Target, a DUF2505 domain-containing protein from Alcanivoracaceae: MQFNESNRYPFPACAVVQVFGDKDYFITKYTGAGASNIQLLDEQQDDGKTRIAVSRQVDIDVDVPAFARKFVPDTITVVQVDSWDQTTLRGHLDIQFKGMPAVVKCDMTLADENDGCVLNLHFSVSINVPIVGDKLAKVLGADLKKKFQRDSHHAQEVMAEFVQRYL

Starting binder, a nanobody: QVQLQESGGGLVQPGGSLRLSCAASGSSFIALLMGWYRQTPGNQRELVATISSRRVTYYADSLKGRFTISRENAENTVYLQMNSLKPEDTAIYYCKYIELPRPGVFNIYWGQGTQVTVSS

A model of the two together, with the target as the first chain:
């Protein structure tokens, strides 16, 4: 399953991309979005390239159809790794789901737009389960899309708080 | 359309205090970020302080301990308390207002500025 999302920030892309390498941004964002058990697993910064790995526990927010209920728990622990190249303004994230053979990948670009910038995201969701994997990927993809849309304003709020470090 | 009303500027002696205010009208939204910038002739506007909708504050390093930013969300108003003023604080002070009327949309507004003069 694949889908596109975007968010806009009223700040320059060169400042926003630095916040995407700031561990405190992710911890604050995930906390305010209702995640629990948030742990920083890795933080790397080298030559304008950044990598942040965080584990967290999240609830599944969409209605899970009957066929999927034994595969999709009410809550799940995820490990998310965000990587950015601050010179090319290209990023990538991976999400791994503990206890599920699910893979989420996202290619990201950040570009200046008028008085701010736009983040474009291309998500890919796959679950390696015979027969039902594609249907399960649609359930997880719907959840991710719902969370992204629900949380876009919160992401802008947290960005505004951290971006001042890099203006 | 949002309109910003700045007040509280003026002439003050070194060591004195001023309180700037900036009230936003014409918006039904609580501002994402409000802040103060200042500008001297021939220079770019520089950040003084910002405050988020959750009252998280940021101050320029050179101003720590002398200035305090606060906001009143019910009136969509931001304040800057300036204490222990120095001649180098002389500038035009501008209010900045950022709102998020809907997901994926933002608006940025600036005030016309208020003069602060610190003379010995």
């Amino acid at each position: 399953m694949q889908f596109n999302e975007s968010n806009r920030y009223p700040f320059p892309a060169c400042a926003v991309v630095q916040v995407f390498g700031d561990k405190d941004y992710f911890i604050t964002k995930y906390t305010g979005a209702g995640a629990s058990n948030i742990q920083l697993l890795d933080e790397q910064q080298d030559d304008g390239k950044t990598r942040i790995a965080v584990s967290r526990q999240v609830d599944i927010d969409v209605d899970v159809p009957a066929f999927a209920r034994k595969f999709v728990p009410d809550t799940i622990t995820v490990v998310q790794v965000d990587s950015w190249d601050q010179t090319t303004l290209r990023g990538h994230l991976d999400i791994q789901f503990k206890g599920m053979p699910a893979v989420v990948k996202c290619d990201m670009t950040l570009a200046d737009e008028n008085d701010g910038c736009v983040l474009n995201l291309h998500f890919s969701v796959s679950i390696n389960v015979p027969i039902v994997g594609d249907k399960l990927a649609k359930v997880l993809g719907a959840d991710l899309k719902k969370k992204f849309q629900r949380d876009s304003h919160h992401a802008q709020e947290v960005m505004a708080e951290f971006v001042q470090r890099y203006l | 359309q949002v309109q910003l009303q700045e007040s509280g500027g003026g002439l003050v002696q070194p060591g004195g205090s001023l309180r700037l205010s900036c009230a936003a009208s014409g918006s039904s939204f609580i501002a994402l970020l409000m802040g103060w910038y200042r500008q001297t002739p021939g220079n770019q506007r520089e950040l003084v302080a910002t405050i988020s909708s959750r009252r998280v504050t940021y101050y320029a390093d050179s101003l720590k301990g002398r200035f305090t930013i606060s906001r009143e969300n019910a009136e969509n108003t931001v304040y800057l308390q300036m204490n222990s003023l120095k001649p180098e604080d002389t500038a035009i002070y501008y209010c900045k207002y950022i709102e998020l009327p809907r997901p994926g949309v933002f608006n940025i507004y600036w005030g016309q500025g208020t003069q602060v003069t610190v003379s010995s």

The target site combines a helical face from S152 to Q164, strand residues R8 and Y9, and loop residues P10, F11, D115 and L167. Nanobody numbering is sequential along the chain. All structures and outcomes here are computed, and none has been checked by experiment. Each mutant is compared with the parent, the best design so far.

## Position 54

Problem: What does R54H do in the binder's CDR2?

Solution: Predicted affinity decreases. R54 forms a salt bridge with target E161, whereas the mutant cannot be placed reliably. Histidine is shorter and mostly uncharged, so it probably cannot replace that pairing.

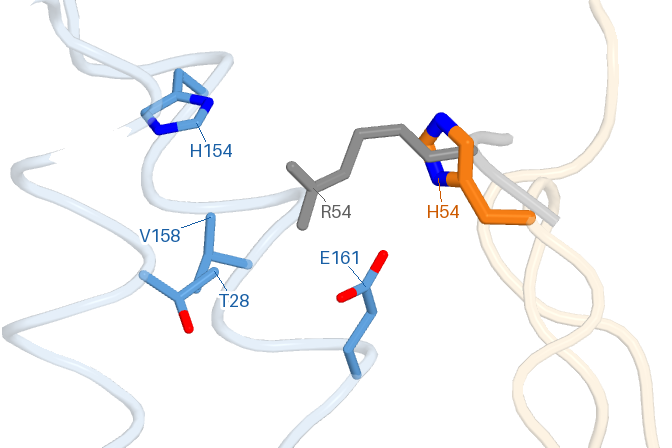
R54H near target H154, V158 and E161, with the old side chain gray, the new one orange and target residues blue. Only one of the repeated predictions is pictured each time, with dashes for its possible hydrogen bonds; the discussion ignores those that don't recur across predictions.

## Position 100

Problem: How does L100M in CDR3 fare?

Solution: It is predicted to boost binding greatly, and this mutant becomes the parent. Leucine rests against target H153 and Q156; methionine keeps the Q156 contact, while binder Y58 gains one with target R165. The flexible, unbranched chain may fit the helix better, though the contacts hardly explain so large a gain.

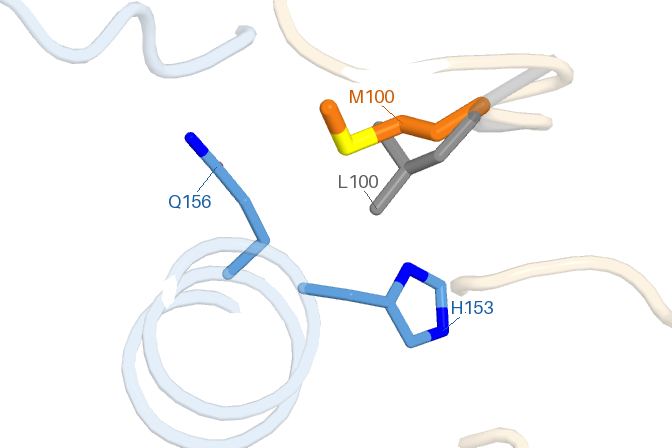
L100M beside target H153 and Q156.

## Positions 50, 56 and 98

Problem: What follows from combining T50Y and V56E in CDR2 with I98V in CDR3?

Solution: Predicted affinity decreases sharply. In the parent, these positions touch target Q164, E161 and P10, respectively; the mutant has no dependable binding mode. Tyrosine may crowd Q164 and glutamate may repel E161, but no substitution can be blamed individually.

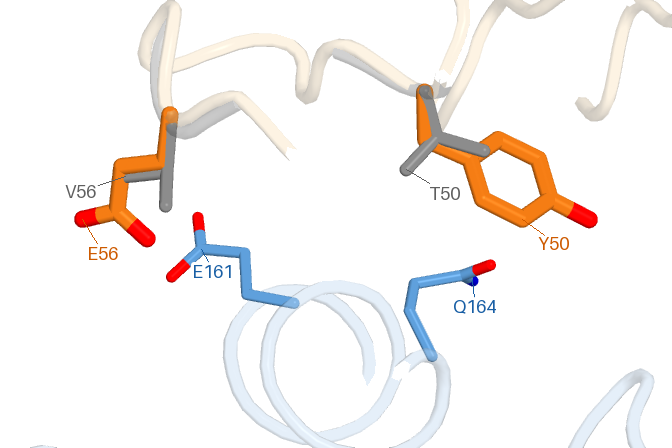
T50Y and V56E, overlaid on the parent's pose, with target E161 and Q164.

## Positions 50, 58 and 106

Problem: How do T50S and Y58D in CDR2 fare with F106M in CDR3?

Solution: The combination is predicted to be very harmful, and its placement is uncertain. In the parent, T50 meets target Q164, Y58 meets Q164 and R165, and F106 covers R8, Y9 and P10. Removing both aromatic rings may cost packing, although the individual effects are unresolved.

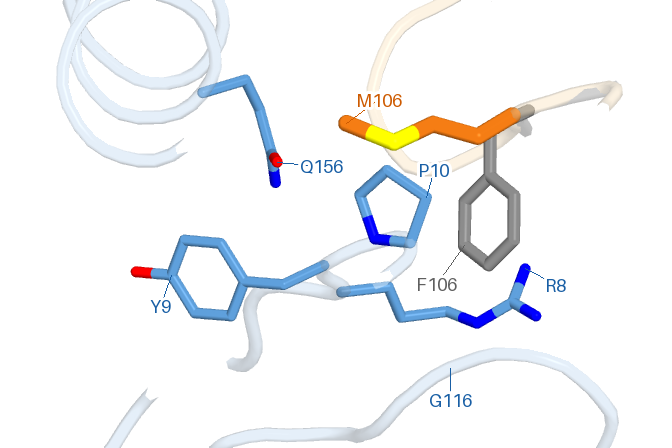
F106M, overlaid on the parent's pose, near target R8, Y9, P10 and Q156.

## Arginine at 52

Problem: What is the effect of S52R in CDR2?

Solution: It is predicted to diminish binding greatly. Serine sits against target E161 and hydrogen-bonds to it, but with arginine no convincing complex emerges. Despite its complementary charge, arginine is probably too large here.

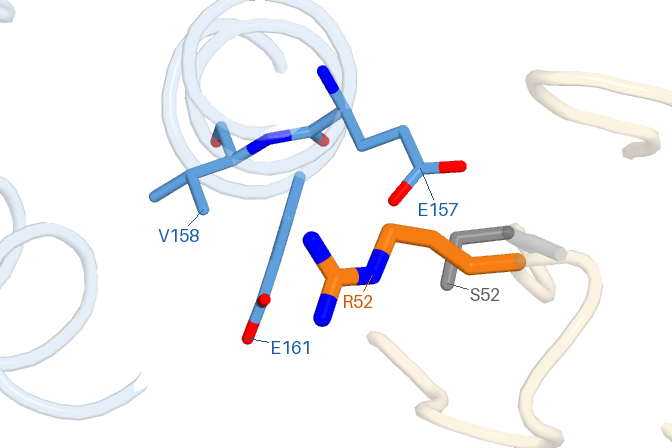
S52R with target E157, V158 and E161.

## Positions 33, 52 and 106

Problem: What happens with L33S, S52T and F106L, one in each CDR?

Solution: Predicted affinity decreases steeply, with no trustworthy pose. The parent uses L33 against target F11, S52 against E161, and F106 against R8 to P10. Reduced hydrophobic contact or a crowding methyl group at 52 could each contribute.

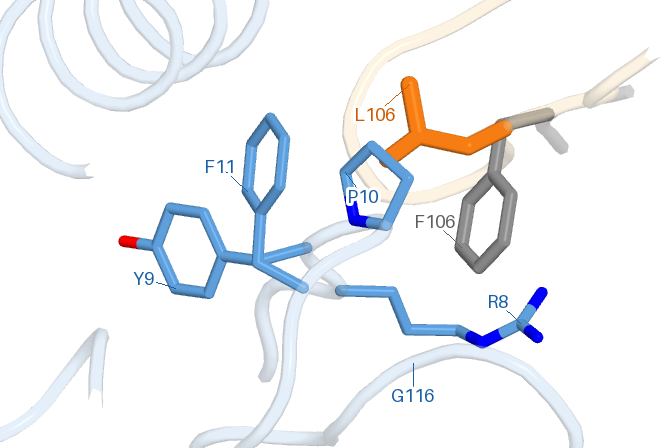
F106L, overlaid on the parent's pose, near target R8, Y9, P10 and F11.

## Asparagine at 52

Problem: What does S52N do?

Solution: This substitution is predicted to be very harmful. Serine's hydrogen bond and close fit with target E161 give way to an unresolved interface. Asparagine can also donate hydrogen bonds, so, as with arginine, size is the likelier obstacle.

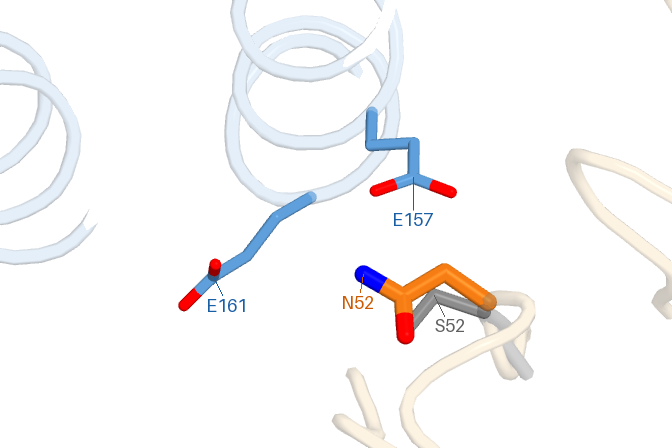
S52N beside target E157 and E161.

## Position 101

Problem: How does P101L in CDR3 affect the design?

Solution: Predicted affinity increases, and P101L is carried forward. Neither residue contacts the target consistently. Elsewhere, target Q164 gains packing from binder L33, a hydrogen bond from T50 and a backbone hydrogen bond with V56. Binder S52 and S53 lose their hydrogen bonds to target E161 and E157, respectively. Removing proline's constraint may let the nanobody settle differently.

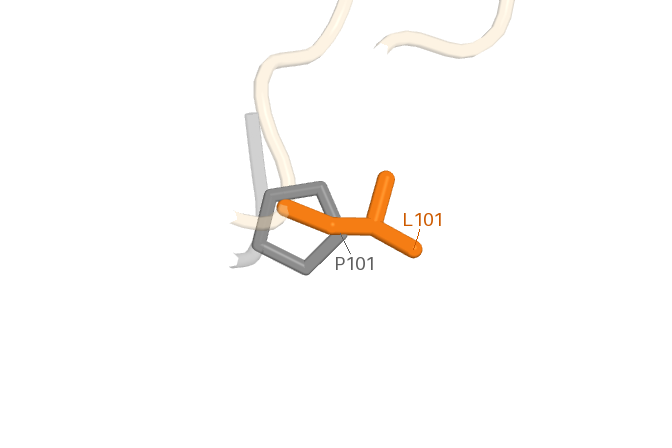
P101L, with no target residue close enough to be drawn.

## Position 104

Problem: What comes of G104S in CDR3?

Solution: Predicted affinity is essentially unchanged, so the parent stays. Glycine only grazes target R8 and Q156. Serine leans on R8 and hydrogen-bonds to its backbone and to target N7. These bonds may merely replace bonds to water.

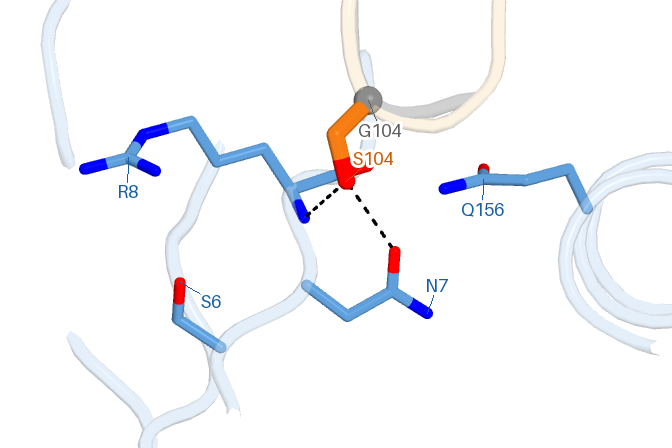
G104S with target S6, N7, R8 and Q156.

## Position 108

Problem: How does I108F in CDR3 compare?

Solution: It is predicted to be harmless but no improvement, and is not kept. Isoleucine brushes target P10 and D115; phenylalanine lies more fully against both, and binder I98 gains contact with target F11. The contacts do not explain why this brings no benefit.

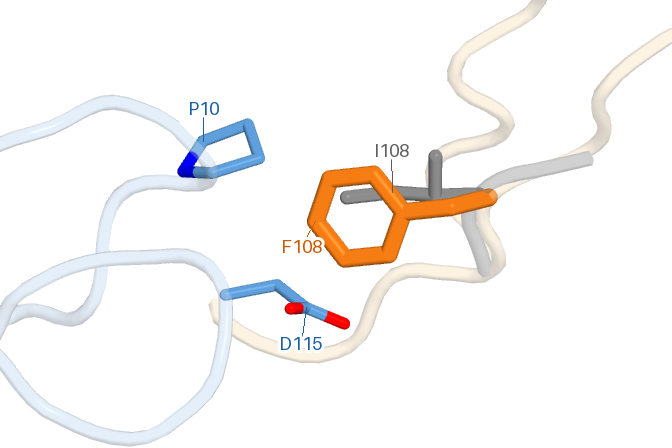
I108F beside target P10 and D115.

## Positions 31, 57 and 58

Problem: What results from A31G in CDR1 with T57D and Y58S in CDR2?

Solution: Together they are predicted to be helpful, and all three enter the parent. Position 31 has no lasting target contact before or after, and 57 still only skims target Q164. Unlike tyrosine, S58 misses target R165, but it stays against Q164 and hydrogen-bonds to its backbone. Binder framework residue L47 now reaches target L167. A smaller residue at 58 may allow a closer approach, though credit belongs to the set.

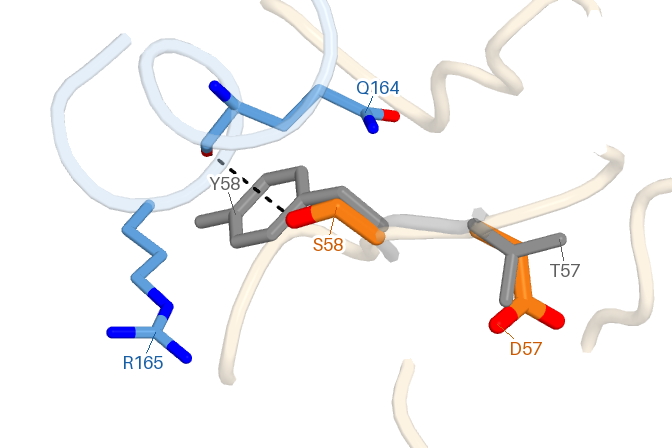
Y58S and T57D near target Q164 and R165.

## Positions 33, 52 and 106 again

Problem: What do L33H, S52N and F106M do together?

Solution: They are predicted to diminish binding severely, leaving no credible docked arrangement. In the parent, L33 touches target F11 and Q164, S52 touches E161, and F106 spans R8 to P10 and Q156. S52N alone is very damaging in an earlier parent and might suffice here.

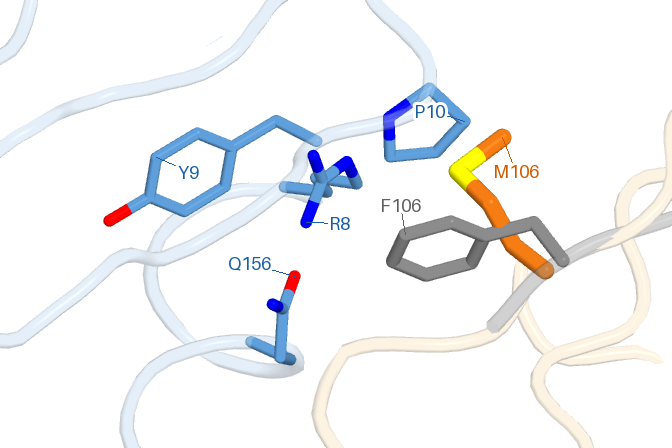
F106M, overlaid on the parent's pose, with target R8, Y9, P10 and Q156.

## Position 58

Problem: What is the effect of S58V?

Solution: Predicted affinity holds about level, and serine is retained. Valine keeps the contact with target Q164 but cannot make serine's hydrogen bond to its backbone. That bond therefore seems dispensable.

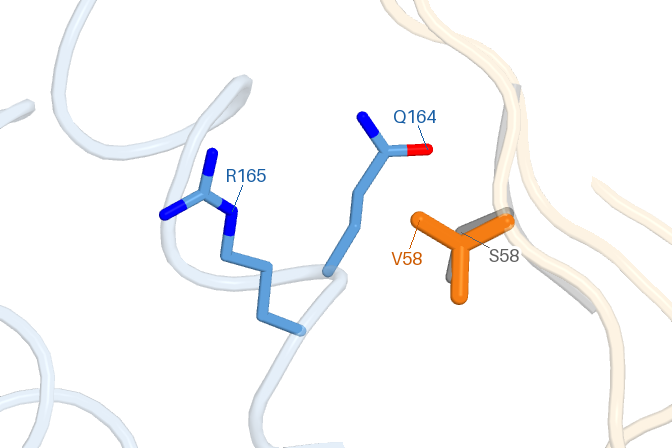
S58V beside target Q164 and R165.

## Position 53

Problem: How does S53A in CDR2 fare?

Solution: The substitution is predicted to be neutral and is not adopted. Serine now only just reaches target E157, and alanine makes no persistent contact. The hydroxyl apparently contributes little in this parent.

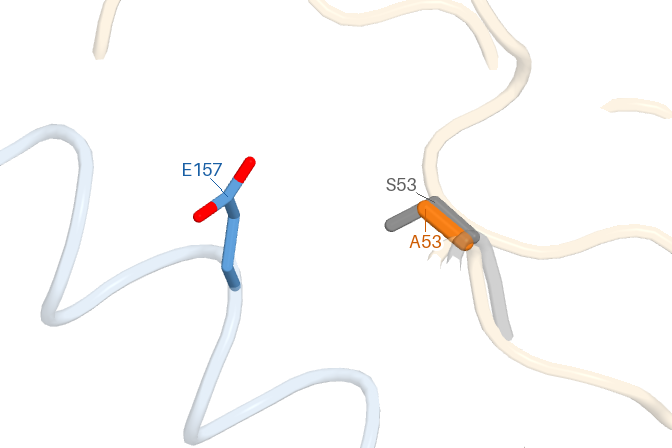
S53A near target E157.

## Position 106

Problem: What does F106P do?

Solution: Predicted affinity decreases dramatically. Phenylalanine lies across target R8, Y9, P10 and Q156, whereas the proline mutant finds no reliable position. Proline removes the broad ring and constrains the backbone, and either could be responsible.

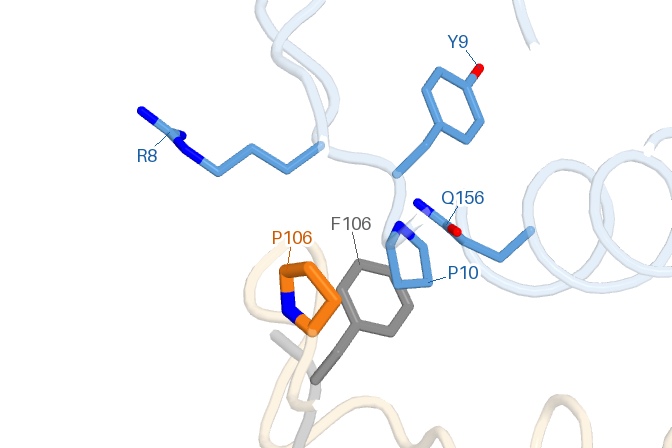
F106P with target R8, Y9, P10 and Q156.

## Position 32

Problem: What follows from L32F in CDR1?

Solution: It is predicted to be harmful, so leucine stays. Phenylalanine keeps leucine's contacts with target E157 and A160 and adds Q156, while binder R54 gains packing against E157. However, binder L33 and I51 lose their contacts with target Q164, and binder L47 leaves target L167. The larger ring may lever the nanobody away from that end of the site.

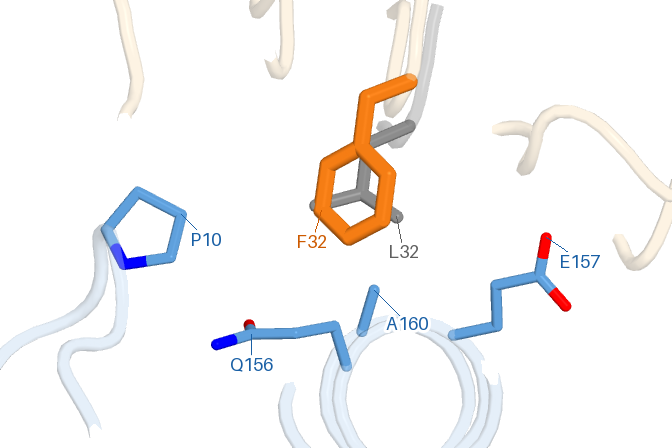
L32F among target P10, Q156, E157 and A160.

## The resulting design

The best design carries A31G, T57D, Y58S, L100M and P101L, and its predicted binding is far better than the start's, with a confidently modelled interface.

Final sequence: QVQLQESGGGLVQPGGSLRLSCAASGSSFIGLLMGWYRQTPGNQRELVATISSRRVDSYADSLKGRFTISRENAENTVYLQMNSLKPEDTAIYYCKYIEMLRPGVFNIYWGQGTQVTVSS

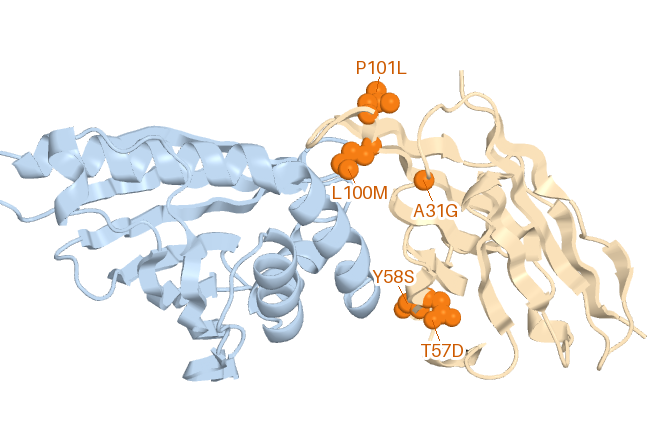
The final complex, with the target pale blue, the binder pale orange and side chains that differ from the start as orange spheres.

## What the target wants

Along the target helix, the predictions favor a long, positive binder R54 pairing with E157 and E161, a small S52 against E161, and a flexible M100 against H153 and Q156. Binder L32 suits target E157 and A160 better than an aromatic ring does.

Target Q164 anchors the helix's end, hydrogen-bonding with binder T50 and through backbone bonds with I51, V56 and S58. Position 58 accepts serine or valine. Hydrophobic binder residues cover the neighboring strand and loops: F106 on target R8 to P10, I98 on P10, L33 on F11 and L47 on L167. Away from direct contact, leucine is favored over proline at binder position 101.

The predictions argue against enlarging binder positions 32 or 52, histidine at 54 and proline at 106. Extra contacts at 104 or 108 bring no predicted gain.